# Fitting a minibinder to a T cell receptor variable domain

The surface covered by this binder consisted mostly of beta strands, with aromatic and polar side chains lying close together and a glycine and a proline in an adjoining loop. It belonged to human T cell receptor alpha variable 13-2.

The target sequence: ESVGLHLPTLSVQEGDNSIINCAYSNSASDYFIWYKQESGKGPQFIIDIRSNMDKRQGQRVTVLLNKTVKHLSLQIAATQPGDSAVYFCAEN

The starting minibinder, 91 residues long: PSQEEVLAQVEFMIELAQQAIDDVKESDPKDAKEIIKELKKQLKKLKKRKKKVEKGKGLESPKKEAKKLLKIFKKFGLPKFQSMLLIYFSQ

Computed backbone of the complex, before any changes:
């Protein structure tokens, strides 16, 4: 109720970059999180971003935030078979 | 719910509480001691529940434990862990 959850799915090939997109709904949200969940396991935190930033870069992933259209993107560099999972985005 | 389901749920919450403790220790916020104390208290209760479940007892859904842990995450502003808990129990 205080967290908006959105459910994209990613299937990847080795070596390709992949982009997962999520539309969030609340223009007042100021904190955004990406998680992944492998079958039979609990969710794993990937990366977060505050609303005062447009982009945050991690080791293998980059988060892009566009507040105008309320879009959150996760880019996974050099996607590997181990990146195949269910991905969630959340807004707070 | 089955013994295995309840055990998995309790174990997930134990791991999540431990991860939150570790995260608070690393970031060392102003109220770190209070947060860790509350998380350790709940962790103790979860471990007691785990032992009962391992003996085939206490097999009701651990909804009370989940709600209490969620309240701690909300009270102390731990949205990373709040979201992980909500995702897990929404499935």
């Amino acid at each position: 109720e205080s967290v908006g959850l959105h459910l994209p799915t990613l299937s990847v090939q080795e070596g390709d970059n992949s982009i997962i997109n999520c539309a969030y709904s609340n223009s007042a949200s100021d904190y955004f999180i990406w998680y992944k969940q492998e079958s039979g396991k609990g969710p794993q935190f990937i990366i977060d971003i505050r609303s005062n930033m447009d982009k945050r870069q991690g080791q293998r992933v980059t988060v892009l935030l566009n507040k105008t259209v309320k879009h959150l993107s996760l880019q996974i560099a050099a996607t590997q078979p181990g990146d195949s999972a269910v991905y969630f985005c959340a807004e707070n | 719910p089955s013994q295995e389901e309840v055990l998995a749920q309790v174990e997930f919450m134990i791991e999540l509480a431990q991860q939150a403790i570790d995260d608070v220790k690393e970031s060392d916020p102003k109220d770190a001691k209070e947060i860790i104390k509350e998380l350790k208290k709940q962790l103790k209760k979860l471990k007691k529940r785990k032992k009962k479940v391992e003996k085939g007892k206490g097999l009701e859904s651990p909804k009370k434990e989940a709600k209490k842990l969620l309240k701690i995450f909300k009270k102390f502003g731990l949205p990373k862990f709040q979201s992980m808990l909500l995702i897990y129990f929404s499935q």

All the structures and outcomes here were model predictions, untested by experiment. Each candidate was compared with the parent sequence, meaning the best design up to that point, and every replacement was made in the binder.

## p.Ile87Thr

The first candidate put threonine at Ile87, which sat in the binder's fourth helix against target Leu5, Tyr35, Pro43 and Phe88. This was predicted to weaken binding. The variant had no reliable placement on the target, but a smaller, more polar side chain probably suited those hydrophobic neighbours poorly.

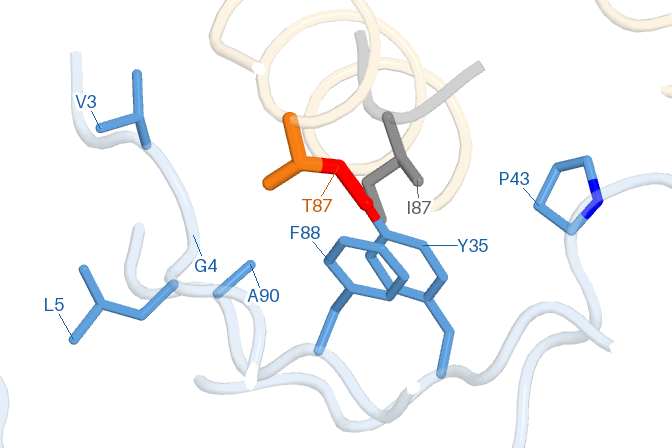
Here is p.Ile87Thr near target Tyr35 and Phe88, with the old side chain gray, the new one orange and target residues blue. Dashes in these pictures mark polar contacts in a single prediction; the text counts only contacts that most of the models share.

## p.Met84Leu

One turn back, binder Met84 rested on target Tyr35 and Pro43. Leucine in its place was predicted to weaken binding. The new contacts were uncertain; perhaps the site needed methionine's long, flexible shape as well as its hydrophobicity.

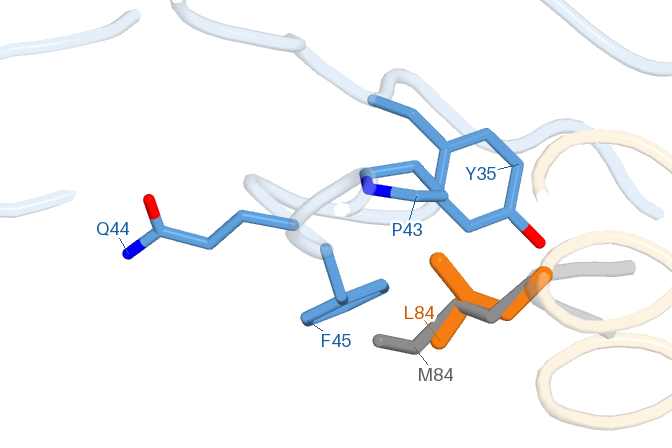
The replacement p.Met84Leu appears beside target Tyr35 and Pro43.

## p.Gln91Ala

Alanine replaced the binder's last residue, Gln91, which touched target Gln37. Predicted binding weakened. No dependable arrangement emerged, though alanine may have been too short to keep that contact.

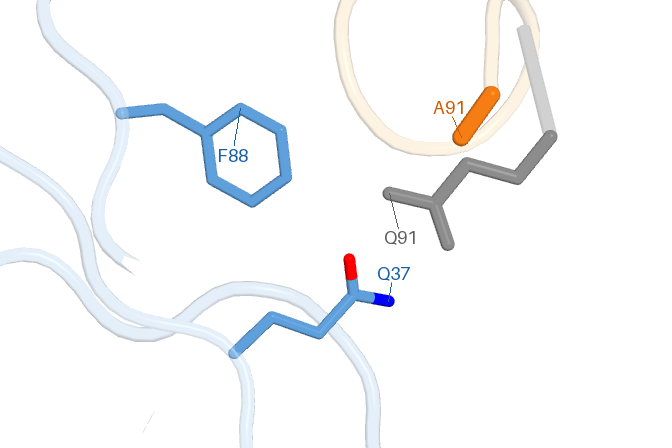
Target Gln37 and Phe88 are shown with p.Gln91Ala.

## p.Met84Leu and p.Ile87Phe

This candidate changed two binder residues that shared target Tyr35 and Pro43, with Ile87 also reaching Leu5 and Phe88. The pair was expected to weaken binding, and its position was unresolved. Because leucine had already fared poorly alone, phenylalanine could not be singled out for blame.

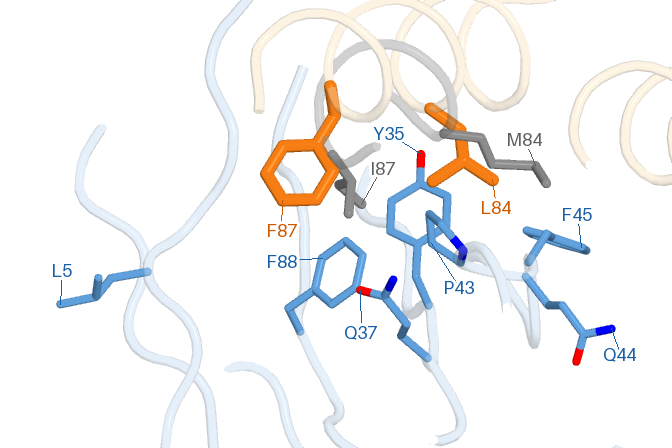
Both p.Met84Leu and p.Ile87Phe appear near target Tyr35, Pro43 and Phe88.

## p.Met84Ile

What about isoleucine where binder Met84 met target Tyr35 and Pro43? It was predicted to weaken binding, with no trustworthy contacts to inspect. Like leucine, it was branched and shorter than methionine, which again suggested a matter of shape.

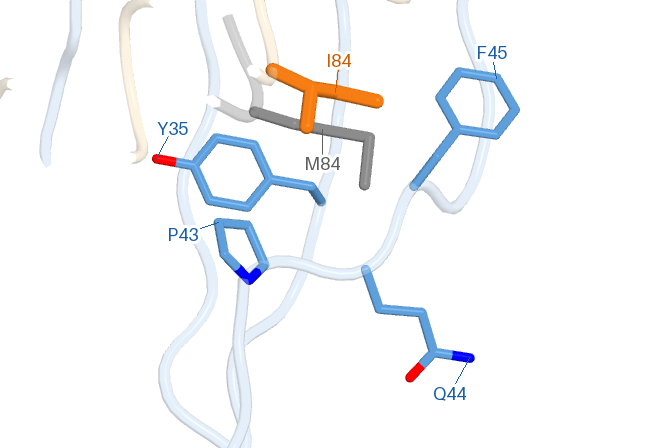
This view shows p.Met84Ile with target Tyr35, Pro43 and Phe45.

## p.Ala66Lys and p.Pro79Ile

Lysine replaced Ala66, which made no lasting target contact from the third helix, and isoleucine replaced Pro79, which met target Tyr31 from the fourth. Modelled binding weakened, and the complex was poorly defined. Losing proline's rigid ring may have mattered, but neither change was tried alone.

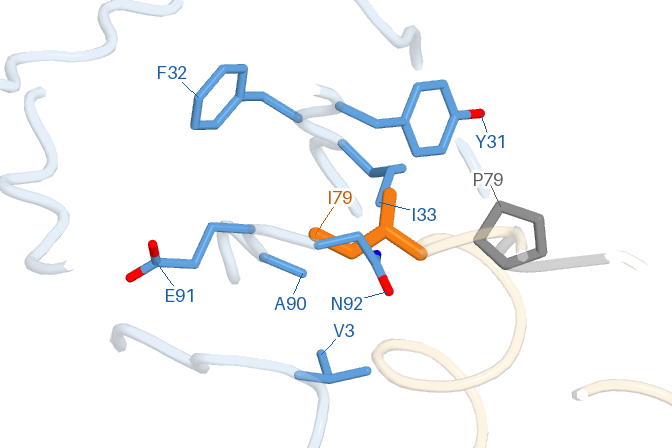
Overlaid on the parent's pose, p.Pro79Ile appears near target Tyr31 and Asn92.

## p.Lys80Leu

Binder Lys80, in the fourth helix, lay against target Phe45 and hydrogen-bonded through its backbone to target Tyr35. Leucine here was predicted to weaken binding. Its placement was unclear, although lysine's reach or charge may have been missed.

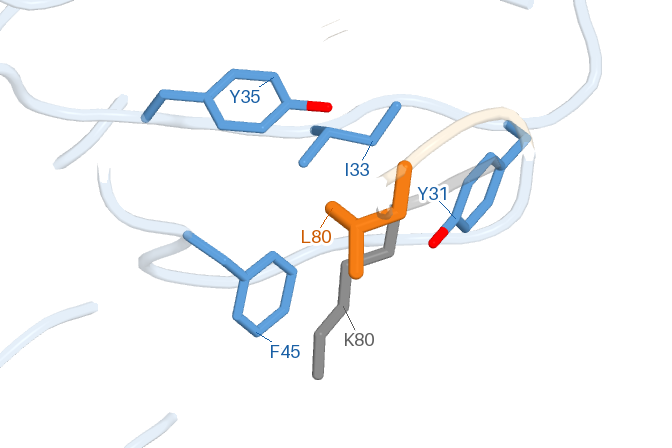
Target Tyr35 and Phe45 accompany p.Lys80Leu.

## p.Ile87Arg

Arginine next took the place of binder Ile87 among target Leu5, Tyr35, Pro43 and Phe88. The prediction was weaker binding, without a settled geometry. Burying a charge is costly, so this result, like threonine's, suggested a site that disfavored polarity.

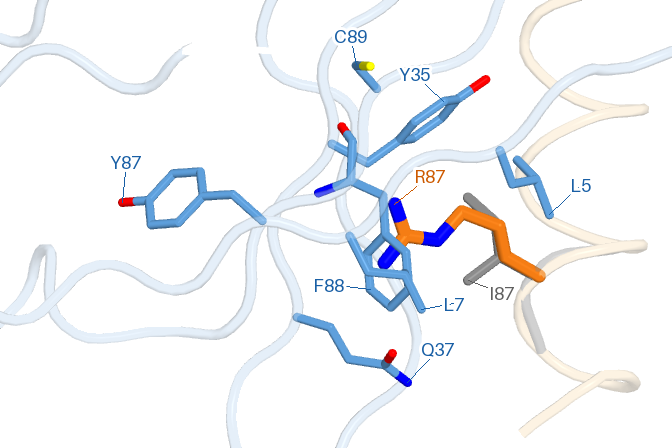
Here p.Ile87Arg is superimposed on the parent's pose, near target Leu5, Tyr35 and Phe88.

## p.Lys74Leu and p.Pro79Tyr

Leucine replaced Lys74, a third-helix residue with no regular target partner, while tyrosine replaced binder Pro79 beside target Tyr31. Together they were predicted to weaken binding, and the new contacts could not be assigned. Proline's loss was again a possible cause, though still not isolated.

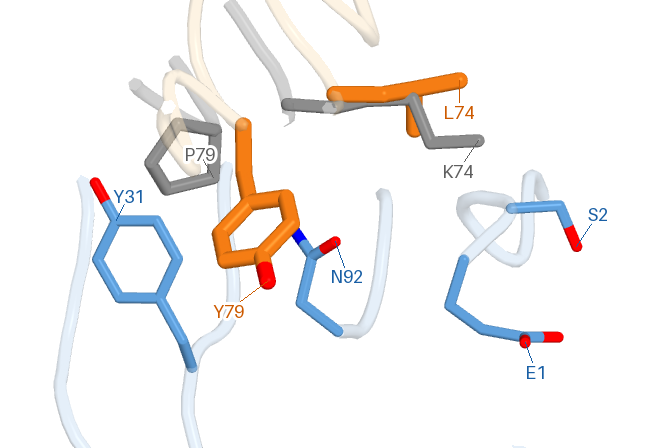
The pair p.Lys74Leu and p.Pro79Tyr is shown with target Glu1, Tyr31 and Asn92.

## p.Met84Gly

Glycine removed the side chain that binder Met84 had laid on target Tyr35 and Pro43. Computed binding weakened, with no convincing fit. Glycine probably left a gap and may also have loosened the helix.

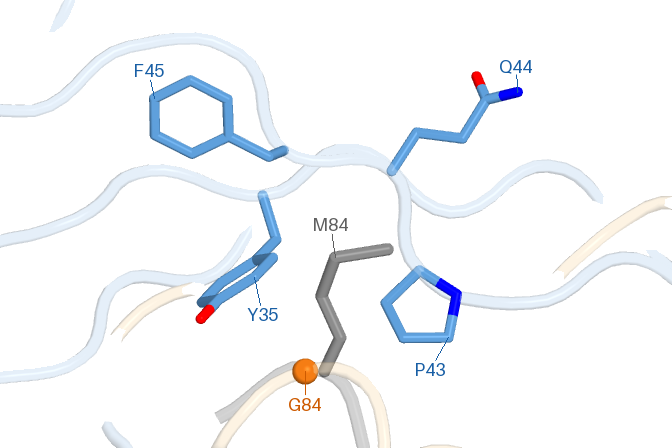
This close-up shows p.Met84Gly by target Tyr35, Pro43 and Gln44.

## p.Phe12Pro and p.Gln91Ser

Proline replaced first-helix Phe12, which covered target Gly42 and Pro43, and serine replaced binder Gln91 beside target Gln37. The combination was predicted to weaken binding and could not be placed reliably. Proline may have disturbed the helix, or serine may have lacked reach.

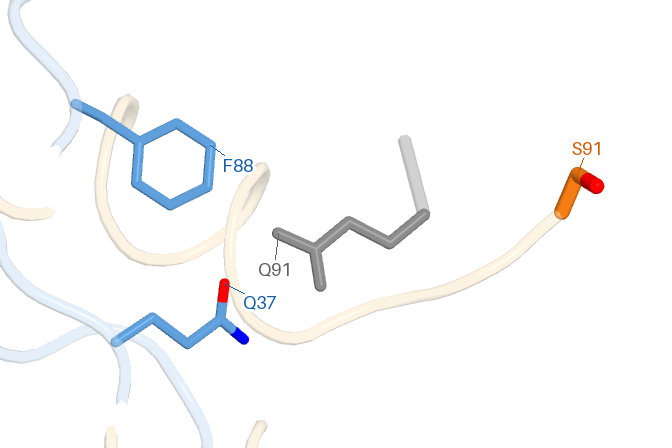
Laid onto the parent's pose, p.Gln91Ser appears with target Gln37 and Phe88.

## p.Ser83Phe

Binder Ser83, in the fourth helix, touched target Tyr35 and formed a hydrogen bond with it. Phenylalanine there was predicted to strengthen binding, and this candidate became the parent sequence.

The ring kept contact with target Tyr35 and reached target Val3, Ile33, Ala90, Glu91 and Asn92. The hydrogen bond was gone, as was the contact between binder Leu86 and target Val3. Covering a broad patch of the strands apparently outweighed both losses.

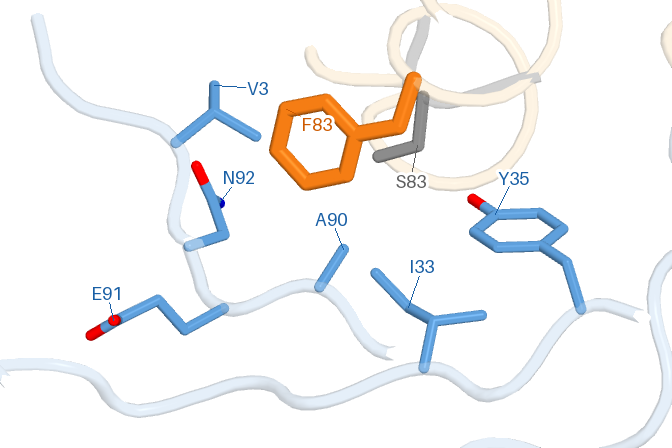
Target Val3, Ile33, Tyr35 and Ala90 are drawn around p.Ser83Phe.

## p.Leu86Asp

Aspartate replaced fourth-helix Leu86, which now had no persistent target contact. Predicted binding strengthened, and the replacement joined Phe83 in the parent sequence. Aspartate found no steady partner either, so the contacts did not explain the gain.

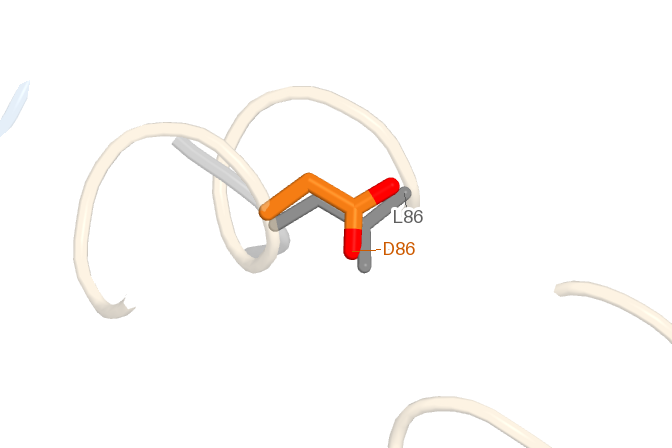
The replacement p.Leu86Asp appears with no target residue close enough to draw.

## p.Gln82Gly

Fourth-helix Gln82 had originally touched target Val3 but by now had no stable contact. Changing it to glycine was predicted to leave binding about the same, and the parent sequence was retained. Glycine also lacked a partner, suggesting that the position contributed little.

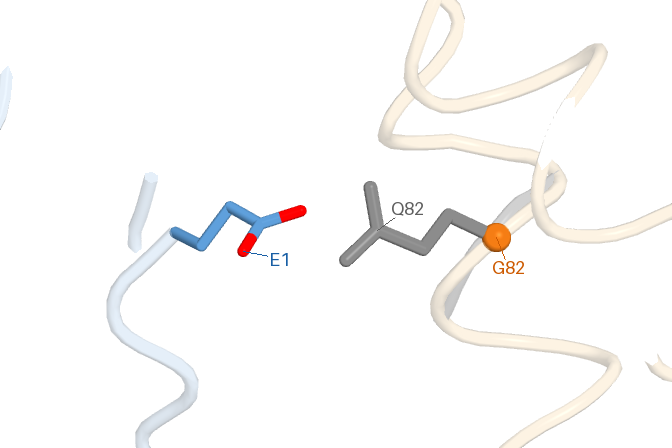
Target Glu1 is shown beside p.Gln82Gly.

## p.Phe12Trp and p.Asp31Asn

Tryptophan replaced binder Phe12 over target Gly42 and Pro43, while asparagine replaced Asp31, a binder loop residue without sustained target contact. This was predicted to strengthen binding greatly, and both replacements entered the parent sequence.

Trp12 kept both contacts and added a hydrogen bond to the backbone of target Pro43, while binder Tyr88 lost its contacts with that loop. Asn31 gained no steady partner. Tryptophan's larger ring carries an NH donor that phenylalanine lacks, making it a plausible contributor, but the two effects were never separated.

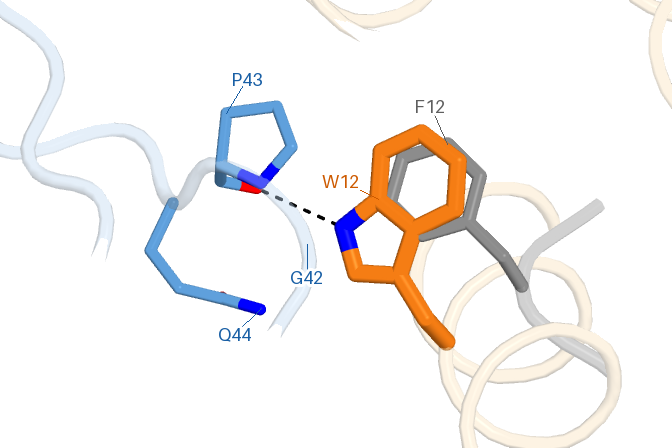
Here p.Phe12Trp is shown with target Gly42, Pro43 and Gln44.

## p.Lys80Met and p.Phe83Ile

Methionine replaced binder Lys80 at target Tyr35 and Phe45. Isoleucine replaced binder Phe83, which by then touched target Glu1, Val3, Ile33, Tyr35, Ala90, Glu91 and Asn92. Predicted binding weakened sharply.

Met80 preserved lysine's contacts and added target Tyr31, whereas Ile83 retained only target Val3, Tyr35 and Ala90. The smaller footprint, the lost charge or both may have been responsible.

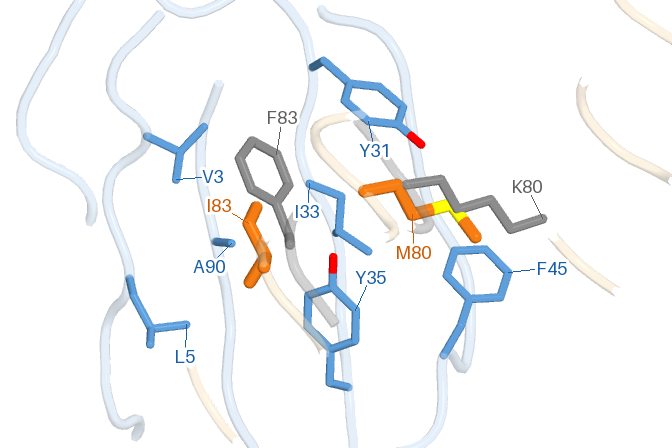
Target Tyr31, Tyr35, Phe45 and Ala90 accompany p.Lys80Met and p.Phe83Ile.

## p.Lys80Glu and p.Phe83Tyr

From the same parent sequence, glutamate replaced Lys80 beside target Tyr35 and Phe45, and tyrosine replaced Phe83 on its broad patch of strands. The pair was predicted to weaken binding substantially.

Glu80 kept the backbone hydrogen bond but lost target Phe45. Tyr83 touched target Ile33, Tyr35 and Ala90 and hydrogen-bonded to Asn92, but lost Glu1, Val3 and Glu91. The new bond apparently could not offset the reduced packing, the charge reversal or their combination.

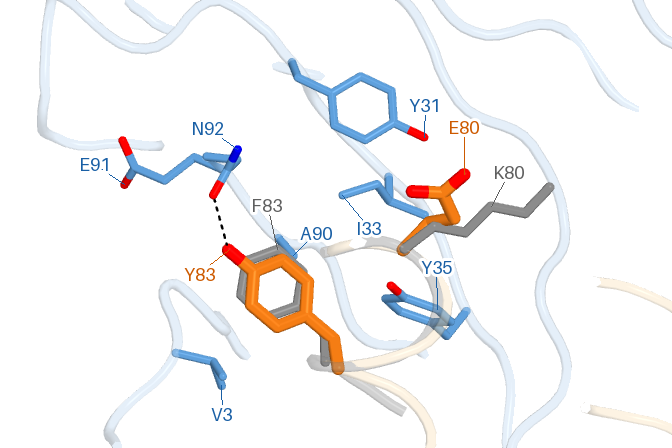
The pair p.Lys80Glu and p.Phe83Tyr appears with target Ile33, Tyr35 and Asn92.

## p.Lys80Tyr

Tyrosine alone replaced binder Lys80, the neighbour of target Tyr35 and Phe45. Modelled binding weakened greatly, and no reliable complex emerged. A bulky ring may have fitted poorly where a flexible, positively charged chain had lain.

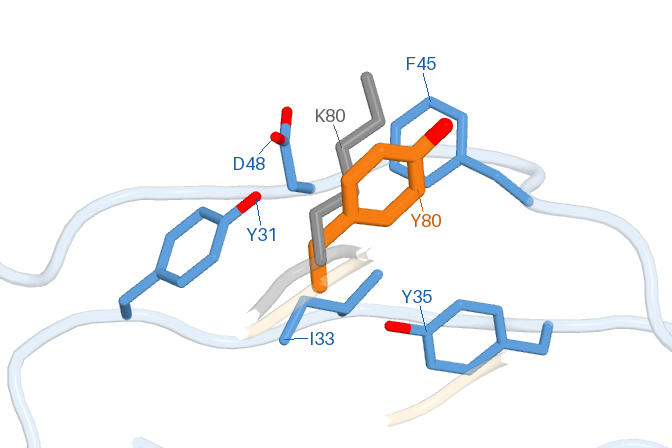
Superimposed on the parent's pose, p.Lys80Tyr appears near target Tyr35, Phe45 and Asp48.

## What the predictions favored

The best design carried p.Phe12Trp, p.Asp31Asn, p.Ser83Phe and p.Leu86Asp. It had a confidently modelled interface and was predicted to bind far more strongly than the start.

Its sequence: PSQEEVLAQVEWMIELAQQAIDDVKESDPKNAKEIIKELKKQLKKLKKRKKKVEKGKGLESPKKEAKKLLKIFKKFGLPKFQFMLDIYFSQ

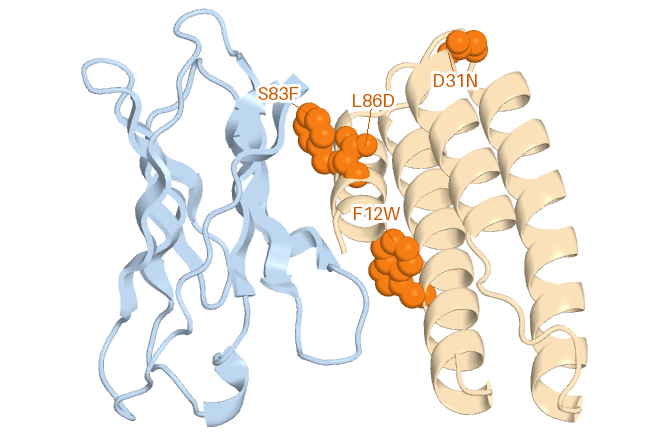
The whole final complex shows the target pale blue, the binder pale orange and side chains changed from the start as orange spheres.

The predictions favored two aromatic contacts from the binder: phenylalanine at 83 across the strands around target Tyr35, and tryptophan at 12 on the target's Gly42 and Pro43, though tryptophan was assessed only alongside binder Asn31. Aspartate at binder position 86 helped for reasons the contacts did not reveal.

The rest of the interface came from the binder's fourth helix, where the predictions favored flexible Met84 and hydrophobic Ile87 over target Tyr35 and Pro43, long, positively charged Lys80 against target Phe45 and, less certainly, Pro79 by target Tyr31 and Asn92. They argued against shortening or branching the side chain at 84, adding polarity at 87, replacing Lys80 or, in the starting design, trimming Gln91. Isoleucine and tyrosine at 83 also looked unpromising, although each was tried only together with a replacement at 80.